Nanobody variants against a Paenibacillus DUF3221 protein

The target is a DUF3221 domain-containing protein from Paenibacillus, possibly one domain of it: MKIFALLLTVLLTFSGCSSMESEGGAQRTEIIGNVTAEQLLAREPGADIFQWEGLVYLNAEEIEWVQEEELEPGDLVGTIQQVYEQNRPFVDGMATVLPEGTEIYESKPHLGPILLAKKGDTYIKYLALIEG

The starting nanobody, numbered sequentially like the target: QVQLQESGGGLVQTGGSLRLSCKASGRTSSLKGMAWSRQAPGKQREFVASISWSDGYTYYSGSVKGRFTVSRDNAKETVYLQMNDLKPEDSAVYYCAAKKLNVPGGNLLIYDYWGRGTQVTVSS

Modelled complex:
């Protein structure tokens, strides 16, 4: 059942050689590989994410197995460079919630694709959204 | 808090069909979606298909797209995987999973709850 595909058949037409004028229609983004920040924000506009080395990292407080891990900060890997604003591509170093300057650390022990963001004297766990 | 129980696995010939079921029980009101994954001997677990509670949208891996269909019975917290045109490479243990987050795509790490799995064997 592909609900979005059915909606598009009324609004979009194209062929490899179509000469039709552009019409207003529903936009759809299929997910191929890892989810992008734009794809996630389209479904969850308030998502707490940042992008690092091409991967989207999501606040993992709602992911039980991540929260059960006892992790400490390892090496500093970087800092948040800017806060995301609509109308711009989402790039590495951008965050939706974490303020500019927030320090990002590897986890210790190293546990999969988890990074830690420093908030005062505590750390927030973020999980990379890798297709798998 | 949430228990998942798969059923419907078995032995089937190449080209055949099989329907898997997964029933969720326990504190299911927080769930936002469910997925199927599979693992063959010596291989890593891989995403197969998922369905979202919020809009019913389904996602499929490239290896099963067009042959498999995931669906949901909302009243019973049950998800199905209809597998058609089965091939020997579809042989695996199939696992059901459930998540509390509305994150699209095939990321298995956001799934907190997992079933014990059901074996599917496709013979030539």
């Amino acid at each position: 059942m592909k609900i979005f595909a059915l909606l598009l058949t009324v609004l979009l037409t194209f062929s490899g050689c179509s000469s039709m004028e552009s019409e207003g229609g529903a936009q759809r983004t299929e997910i191929i590989g890892n989810v992008t920040a734009e794809q996630l924000l389209a479904r969850e506009p308030g998502a707490d994410i940042f992008q690092w080395e091409g991967l989207v990292y999501l606040n993992a407080e709602e992911i039980e197995w991540v929260q059960e891990e006892e992790l400490e900060p390892g090496d500093l890997v970087g800092t948040i460079q800017q806060v995301y604003e609509q109308n711009r591509p989402f790039v590495d170093g951008m965050a939706t919630v974490l303020p500019e300057g927030t320090e990002i650390y590897e986890s210790k022990p190293h546990l999969g694709p988890i990074l830690l963001a420093k908030k005062g004297d505590t750390y927030i766990k973020y999980l990379a959204l890798i297709e798998g | 808090q949430v228990q998942l129980q798969e059923s419907g696995g078995g032995l089937v010939q190449t080209g055949g069909s099989l329907r898997l079921s997964c029933k969720a029980s326990g504190r299911t009101s927080s769930l936002k979606g469910m997925a199927w994954s599979r693992q063959a001997p010596g291989k890593q677990r891989e995403f197969v298909a998922s369905i979202s509670w919020s809009d019913g949208y389904t996602y499929y891996s490239g290896s099963v797209k067009g042959r498999f269909t995931v669906s949901r019975d909302n009243a019973k917290e049950t998800v199905y995987l209809q597998m058609n045109d089965l091939k020997p490479e579809d042989s695996a243990v199939y696992y059901c999973a459930a998540k509390k987050l509305n994150v699209p795509g095939g990321n298995l790490l956001i799934y907190d709850y997992w079933g014990r799995g059901t074996q599917v064997t496709v013979s030539s």

All structures and outcomes here are computed predictions, and none comes from an experiment.

In the binder's CDR2, Ser54 grazes target Arg43, while Tyr59 hydrogen-bonds to it and packs against Ile31. What does Ser54Asp/Tyr59Val do?

Result: The variant is inferior to the start by the score. Asp54 finds no steady partner, Val59 keeps only Ile31, and framework Lys65 loses its salt bridge to target Glu30. The lost polar contacts may be responsible.

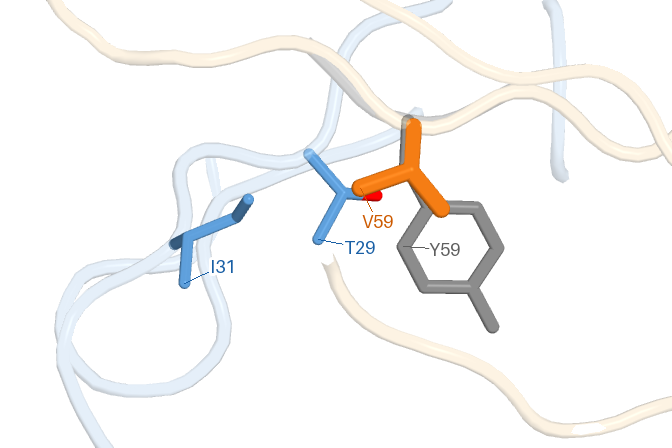
Tyr59Val near target Thr29 and Ile31, with the old side chain gray, the new one orange and the target's residues blue. Only one of the repeated predictions is pictured each time, with dashes for its possible hydrogen bonds; the text counts only contacts that most of the models share.

In CDR3, Gly106 pairs backbones with target Gly132. Asp112 packs against target Ile63 and Glu64 and hydrogen-bonds to the backbone of Glu64 and Trp65. How does Gly106Thr/Asp112Ile fare?

Result: By the score it is far inferior, and the binder shifts. Thr106 bonds to target Glu131 and Gly132, but Ile112 retains only Ile63. A hydrocarbon side chain cannot accept backbone hydrogen bonds, a likely cost.

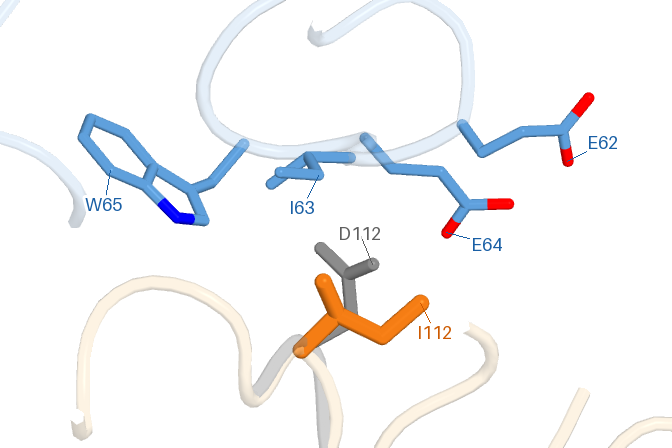
Asp112Ile beside target Ile63, Glu64 and Trp65.

Gly56 in CDR2 has no steady contact, and Ile110 in CDR3 rests on target Ile63. What follows from Gly56Trp/Ile110Thr?

Result: The two designs are about level, so the start remains the running best. Trp56 only brushes target Gln27, and Thr110 still meets Ile63, suggesting that a smaller branched side chain suffices there.

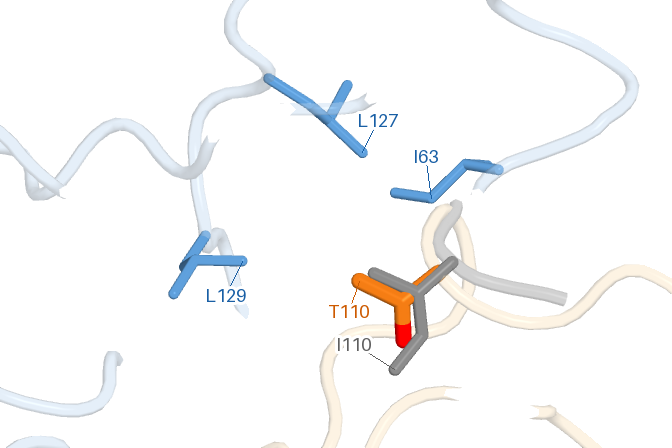
Ile110Thr with target Ile63, Leu127 and Leu129.

Binder Tyr59 touches target Ile31 and Arg43, and Asp112 holds the backbone of Glu64 and Trp65. What about Tyr59Met/Asp112Glu?

Result: This pair is far inferior by the score. Met59 packs on target Thr29 and Ile31 without bonding to Arg43. Glu112 loses the Trp65 bond, the binder moves, and its Lys100 loses a salt bridge to Glu64. The longer acid may fit poorly despite its unchanged charge.

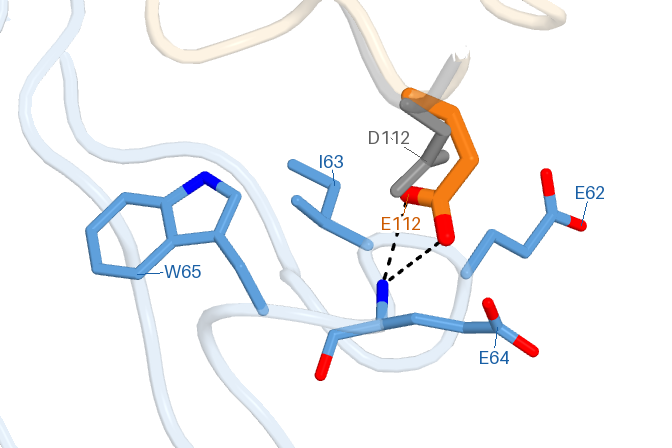
Asp112Glu beside target Ile63, Glu64 and Trp65.

Leu109 in CDR3 packs against target Trp65, Pro113 and Leu127, and its backbone bonds to Trp65, whose own backbone Asp112 holds. How does Leu109Ile/Asp112Gly compare?

Result: The score marks it as far inferior. No reliable binding arrangement emerges, so contacts cannot explain the outcome, though both substitutions alter residues that held Trp65.

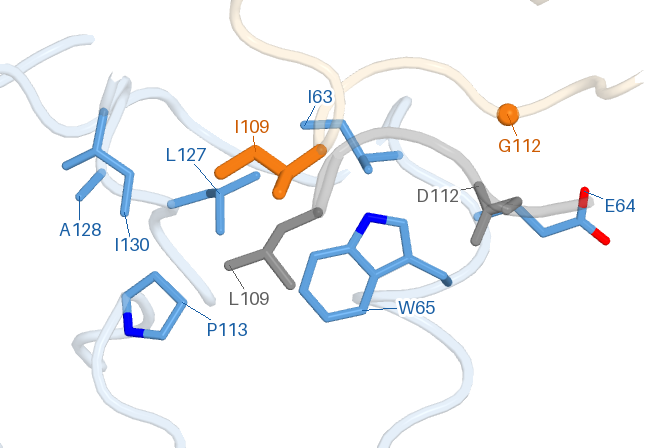
Leu109Ile/Asp112Gly with target Glu64, Trp65, Pro113 and Leu127.

Ser52 in CDR2 hydrogen-bonds to target Arg43, and Leu109 lies against Trp65, Pro113 and Leu127. What is the effect of Ser52Asp/Leu109Asn?

Result: Superior by the score, this variant becomes the running best. Asp52 forms a salt bridge with Arg43, while Asn109 keeps the Trp65 contacts and gives up the other two. Charge pairing plausibly helps, although the substitutions are not tested separately.

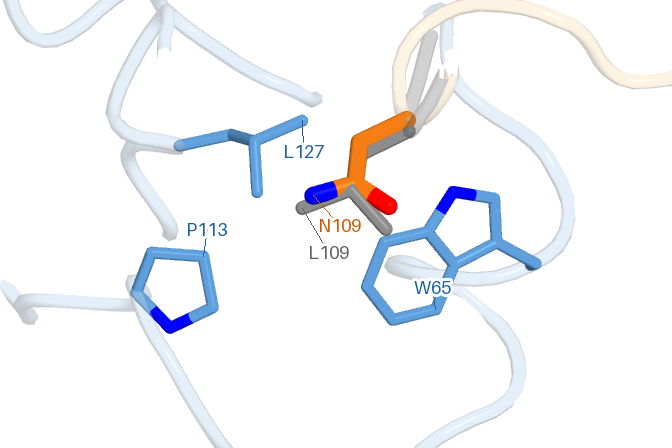
Leu109Asn with target Trp65, Pro113 and Leu127.

Leu101 in CDR3 packs on target Glu62 and Ile63, and Asp112 still bonds to the backbone of Glu64 and Trp65. Where does Leu101Phe/Asp112Gly land?

Result: It is far inferior to the running best by the score. Phe101 additionally reaches target Leu58, but Gly112 scarcely touches anything, and binder Lys100 again loses its salt bridge. Removing the aspartate probably loosens this part of the loop.

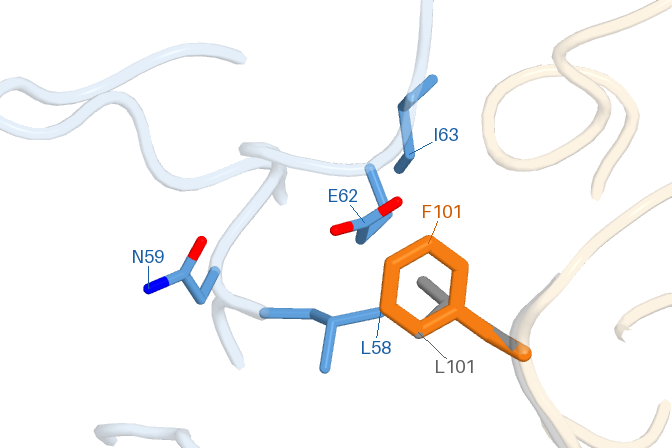
Leu101Phe with target Leu58, Glu62 and Ile63.

In CDR3, Gly105 skims target Ile31, and Asn107 packs on Leu129 and Ile130. What happens with Gly105Asn/Asn107Asp?

Result: The score rates it inferior. Asn105 meets target Val35, and Asp107 bonds to the Ile130 backbone but leaves Leu129. Binder Leu108 also lets go of target Gly132. Losing glycine's flexibility or adding charge beside hydrophobic residues could each disturb the loop.

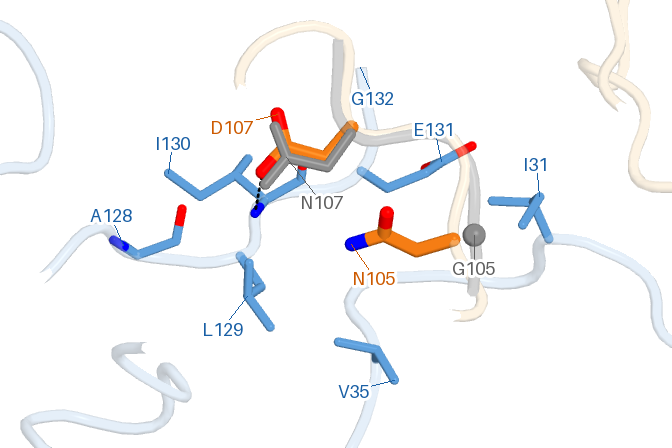
Gly105Asn/Asn107Asp with target Ile31, Val35, Leu129 and Ile130.

Tyr57 in CDR2 bonds to the backbone of target Gln27 and packs on Arg28, while Ile110 touches Ile63. How does Tyr57Ser/Ile110Val perform?

Result: It is superior by the score and takes over as the running best. Ser57 merely grazes target Arg43, Val110 keeps Ile63, and binder Asn107 gains bonds to the backbone of target Ala128 and Ile130. Smaller side chains may let the loops settle, but the local contacts offer no clear explanation.

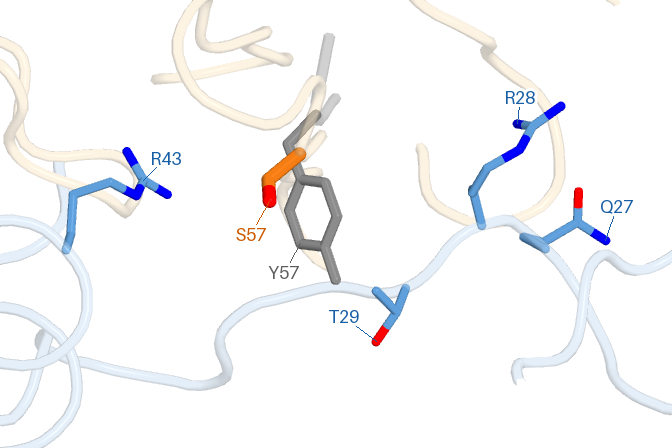
Tyr57Ser with target Gln27, Arg28 and Arg43.

Thr58 in CDR2 lightly touches target Arg28 and Thr29. Asn107 has those two backbone bonds and packs on Leu129 and Ile130. What comes of Thr58Gln/Asn107Thr?

Result: The score finds it superior, and both substitutions join the running best. Thr107 keeps only Leu129. Gln58, however, packs on Arg28 and pairs backbones with Gln27 and Thr29, while framework Tyr60 does so with Thr29 and Ile31. This sheet-like pairing along a target strand probably outweighs the losses in CDR3.

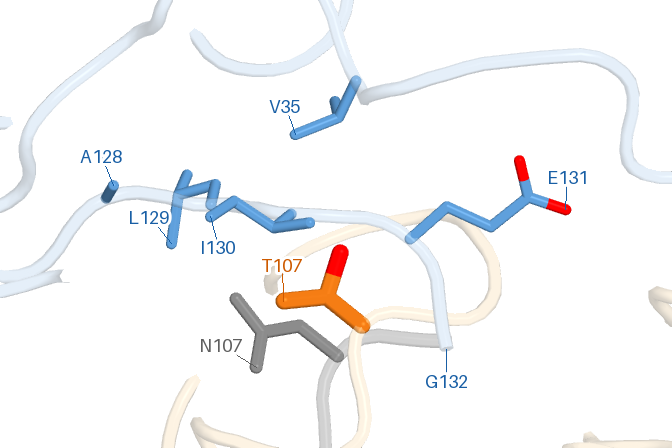
Asn107Thr with target Ala128, Leu129 and Ile130.

Binder Tyr59 now packs on target Thr29 and Ile31 and bonds to Arg43, while Gly106 pairs with Gly132. How does Tyr59Glu/Gly106Asp measure up?

Result: By the score, it is inferior. Glu59 gains a salt bridge to Arg43 but abandons the packing. Asp106 keeps the backbone bond yet sits close to target Glu131. Lost packing and repulsion between the acids are both plausible costs.

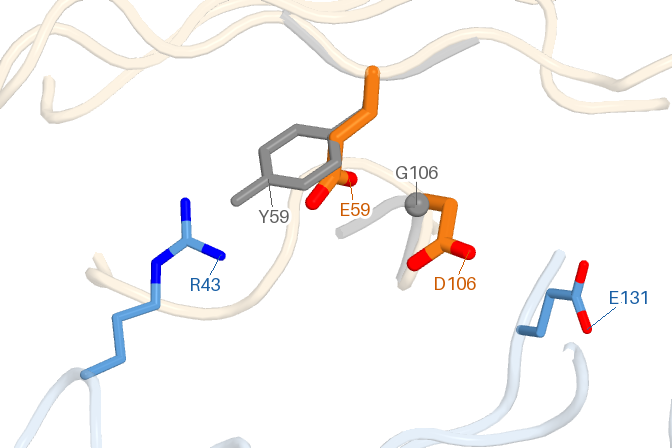
Tyr59Glu/Gly106Asp with target Arg43 and Glu131.

Asp55 in CDR2 forms a salt bridge with target Arg43, and Tyr111 in CDR3 brushes Trp65. What does Asp55Phe/Tyr111Leu bring?

Result: The variant is inferior by the score. Phe55 has only glancing contacts, and Leu111 stays marginal. The salt bridge disappears, as does binder Tyr60's backbone pairing, so the bulky ring may unsettle the neighboring strand.

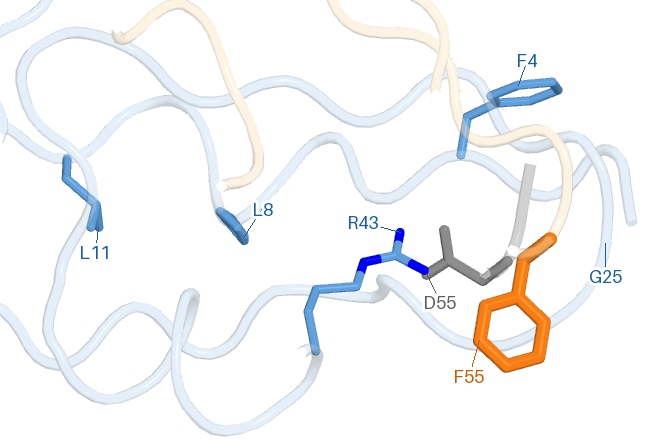
Asp55Phe with target Gly25 and Arg43.

In CDR3, Leu101 lies on target Glu62 and Ile63, and Pro104 on Val35, Gln39 and Leu40. How does Leu101Phe/Pro104Leu turn out?

Result: It proves far inferior by the score. Phe101 again adds target Leu58, and Leu104 trades Leu40 for Arg43. These contacts hardly explain so large a drop. Proline may be needed to shape the loop, or Phe101, present in two poor variants, may be too bulky.

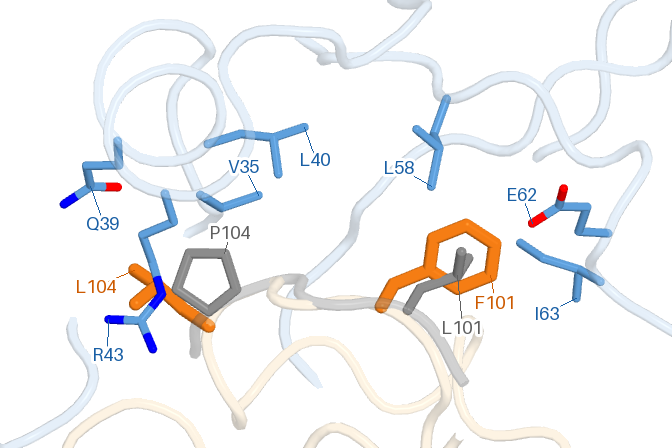
Leu101Phe/Pro104Leu with target Val35, Leu40, Arg43, Leu58 and Ile63.

Binder Ser54 is only just in touch with target Arg43, as Gly105 is with Ile31. What does Ser54Glu/Gly105Val yield?

Result: The score puts it down as inferior. Val105 packs on target Ile31 and Val35, but Glu54 lands near the like-charged Glu44. Repulsion may contribute, and as with Asn105, extra contact may not repay the loss of a flexible glycine.

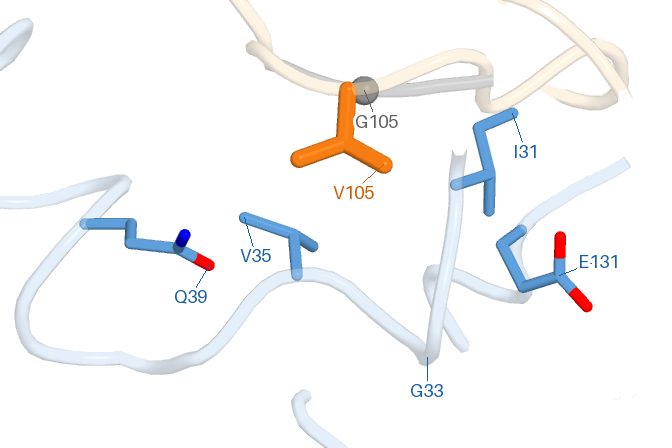
Gly105Val with target Ile31 and Val35.

Binder Tyr59 contacts target Thr29, Ile31 and Arg43, and Leu108 in CDR3 rests on Gly132. How does Tyr59Phe/Leu108Lys do?

Result: This one is inferior by the score. Phe59 keeps its packing but lacks the hydroxyl that bonded to Arg43. Lys108 stays on Gly132 and pairs backbones with Ile130, while binder Asn109 loses target Leu127 and Ala128. That rearrangement of CDR3 may be the cost.

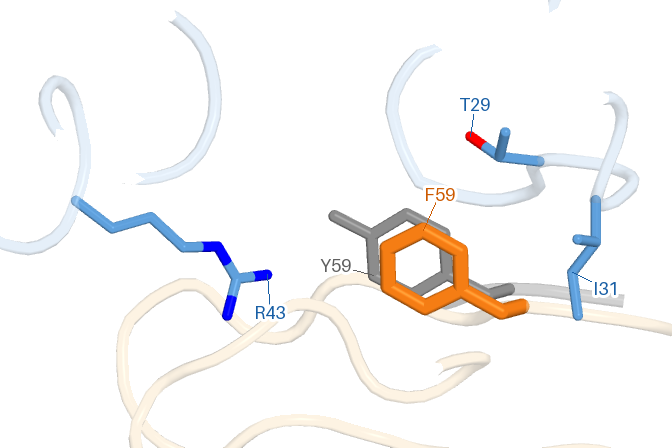
Tyr59Phe with target Thr29, Ile31 and Arg43.

Binder Asp55 and Tyr59 both engage target Arg43, through a salt bridge and a hydrogen bond respectively. What is the outcome of Asp55Asn/Tyr59Phe?

Result: It roughly ties with the running best, which stays. Asn55 only grazes Arg43, Phe59 packs on Ile31 alone, and binder Gln58 loses its backbone pairing. New packing by binder Phe47, Val103 and Pro104 may compensate. Neither bond to Arg43 seems essential, which points toward Lys108 as the previous variant's problem.

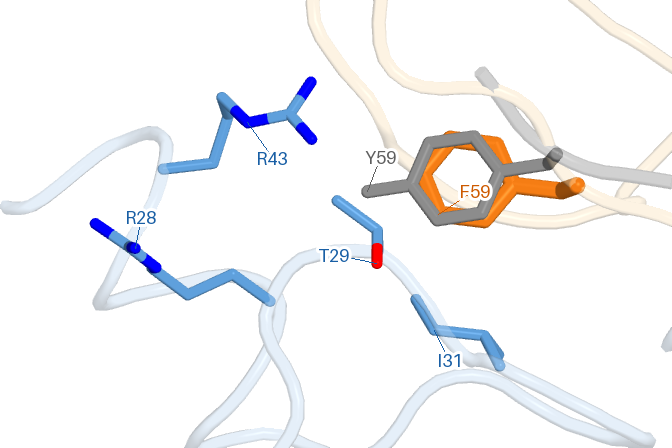
Tyr59Phe with target Arg28, Thr29, Ile31 and Arg43.

The best design overall carries Ser52Asp/Tyr57Ser/Thr58Gln/Asn107Thr/Leu109Asn/Ile110Val. It is far superior to the start by the score, with a confidently predicted interface: QVQLQESGGGLVQTGGSLRLSCKASGRTSSLKGMAWSRQAPGKQREFVASIDWSDGSQYYSGSVKGRFTVSRDNAKETVYLQMNDLKPEDSAVYYCAAKKLNVPGGTLNVYDYWGRGTQVTVSS

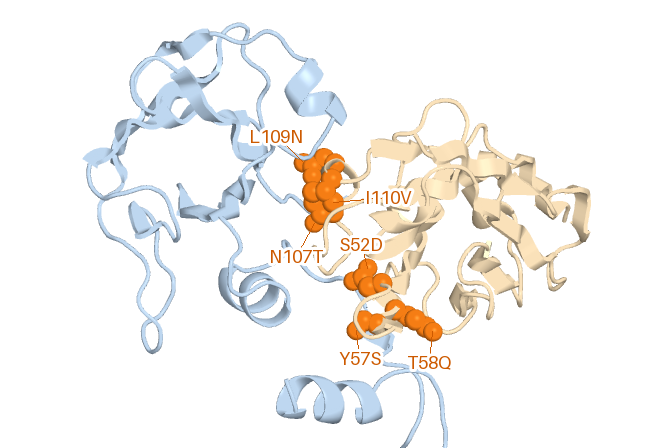
The final complex, with the target pale blue, the binder pale orange and side chains that differ from the start as orange spheres.

The predictions favor a binder that holds the target's Glu62 to Trp65 stretch with CDR3. Aspartate at 112 appears most important, since every variant replacing it is far inferior, although each carries a second substitution. Lys100 and Tyr113 bond to target Glu64, with Leu101 and a small branched residue at 110 covering Ile63. Pro104, Gly105, Gly106 and Leu108 are best retained, while asparagine suits 109 and threonine suits 107.

In CDR2, the predictions favor Asp52 facing target Arg43, supported by aspartate or asparagine at 55. They also favor a small residue at 57, an aromatic ring at 59 against Ile31, and Gln58 and framework Tyr60 pairing backbones with target Gln27 to Ile31. The substitutions to avoid, on this paired evidence, are acids at 54 or 106, near target Glu44 and Glu131, phenylalanine at 55 or 101, and lysine at 108.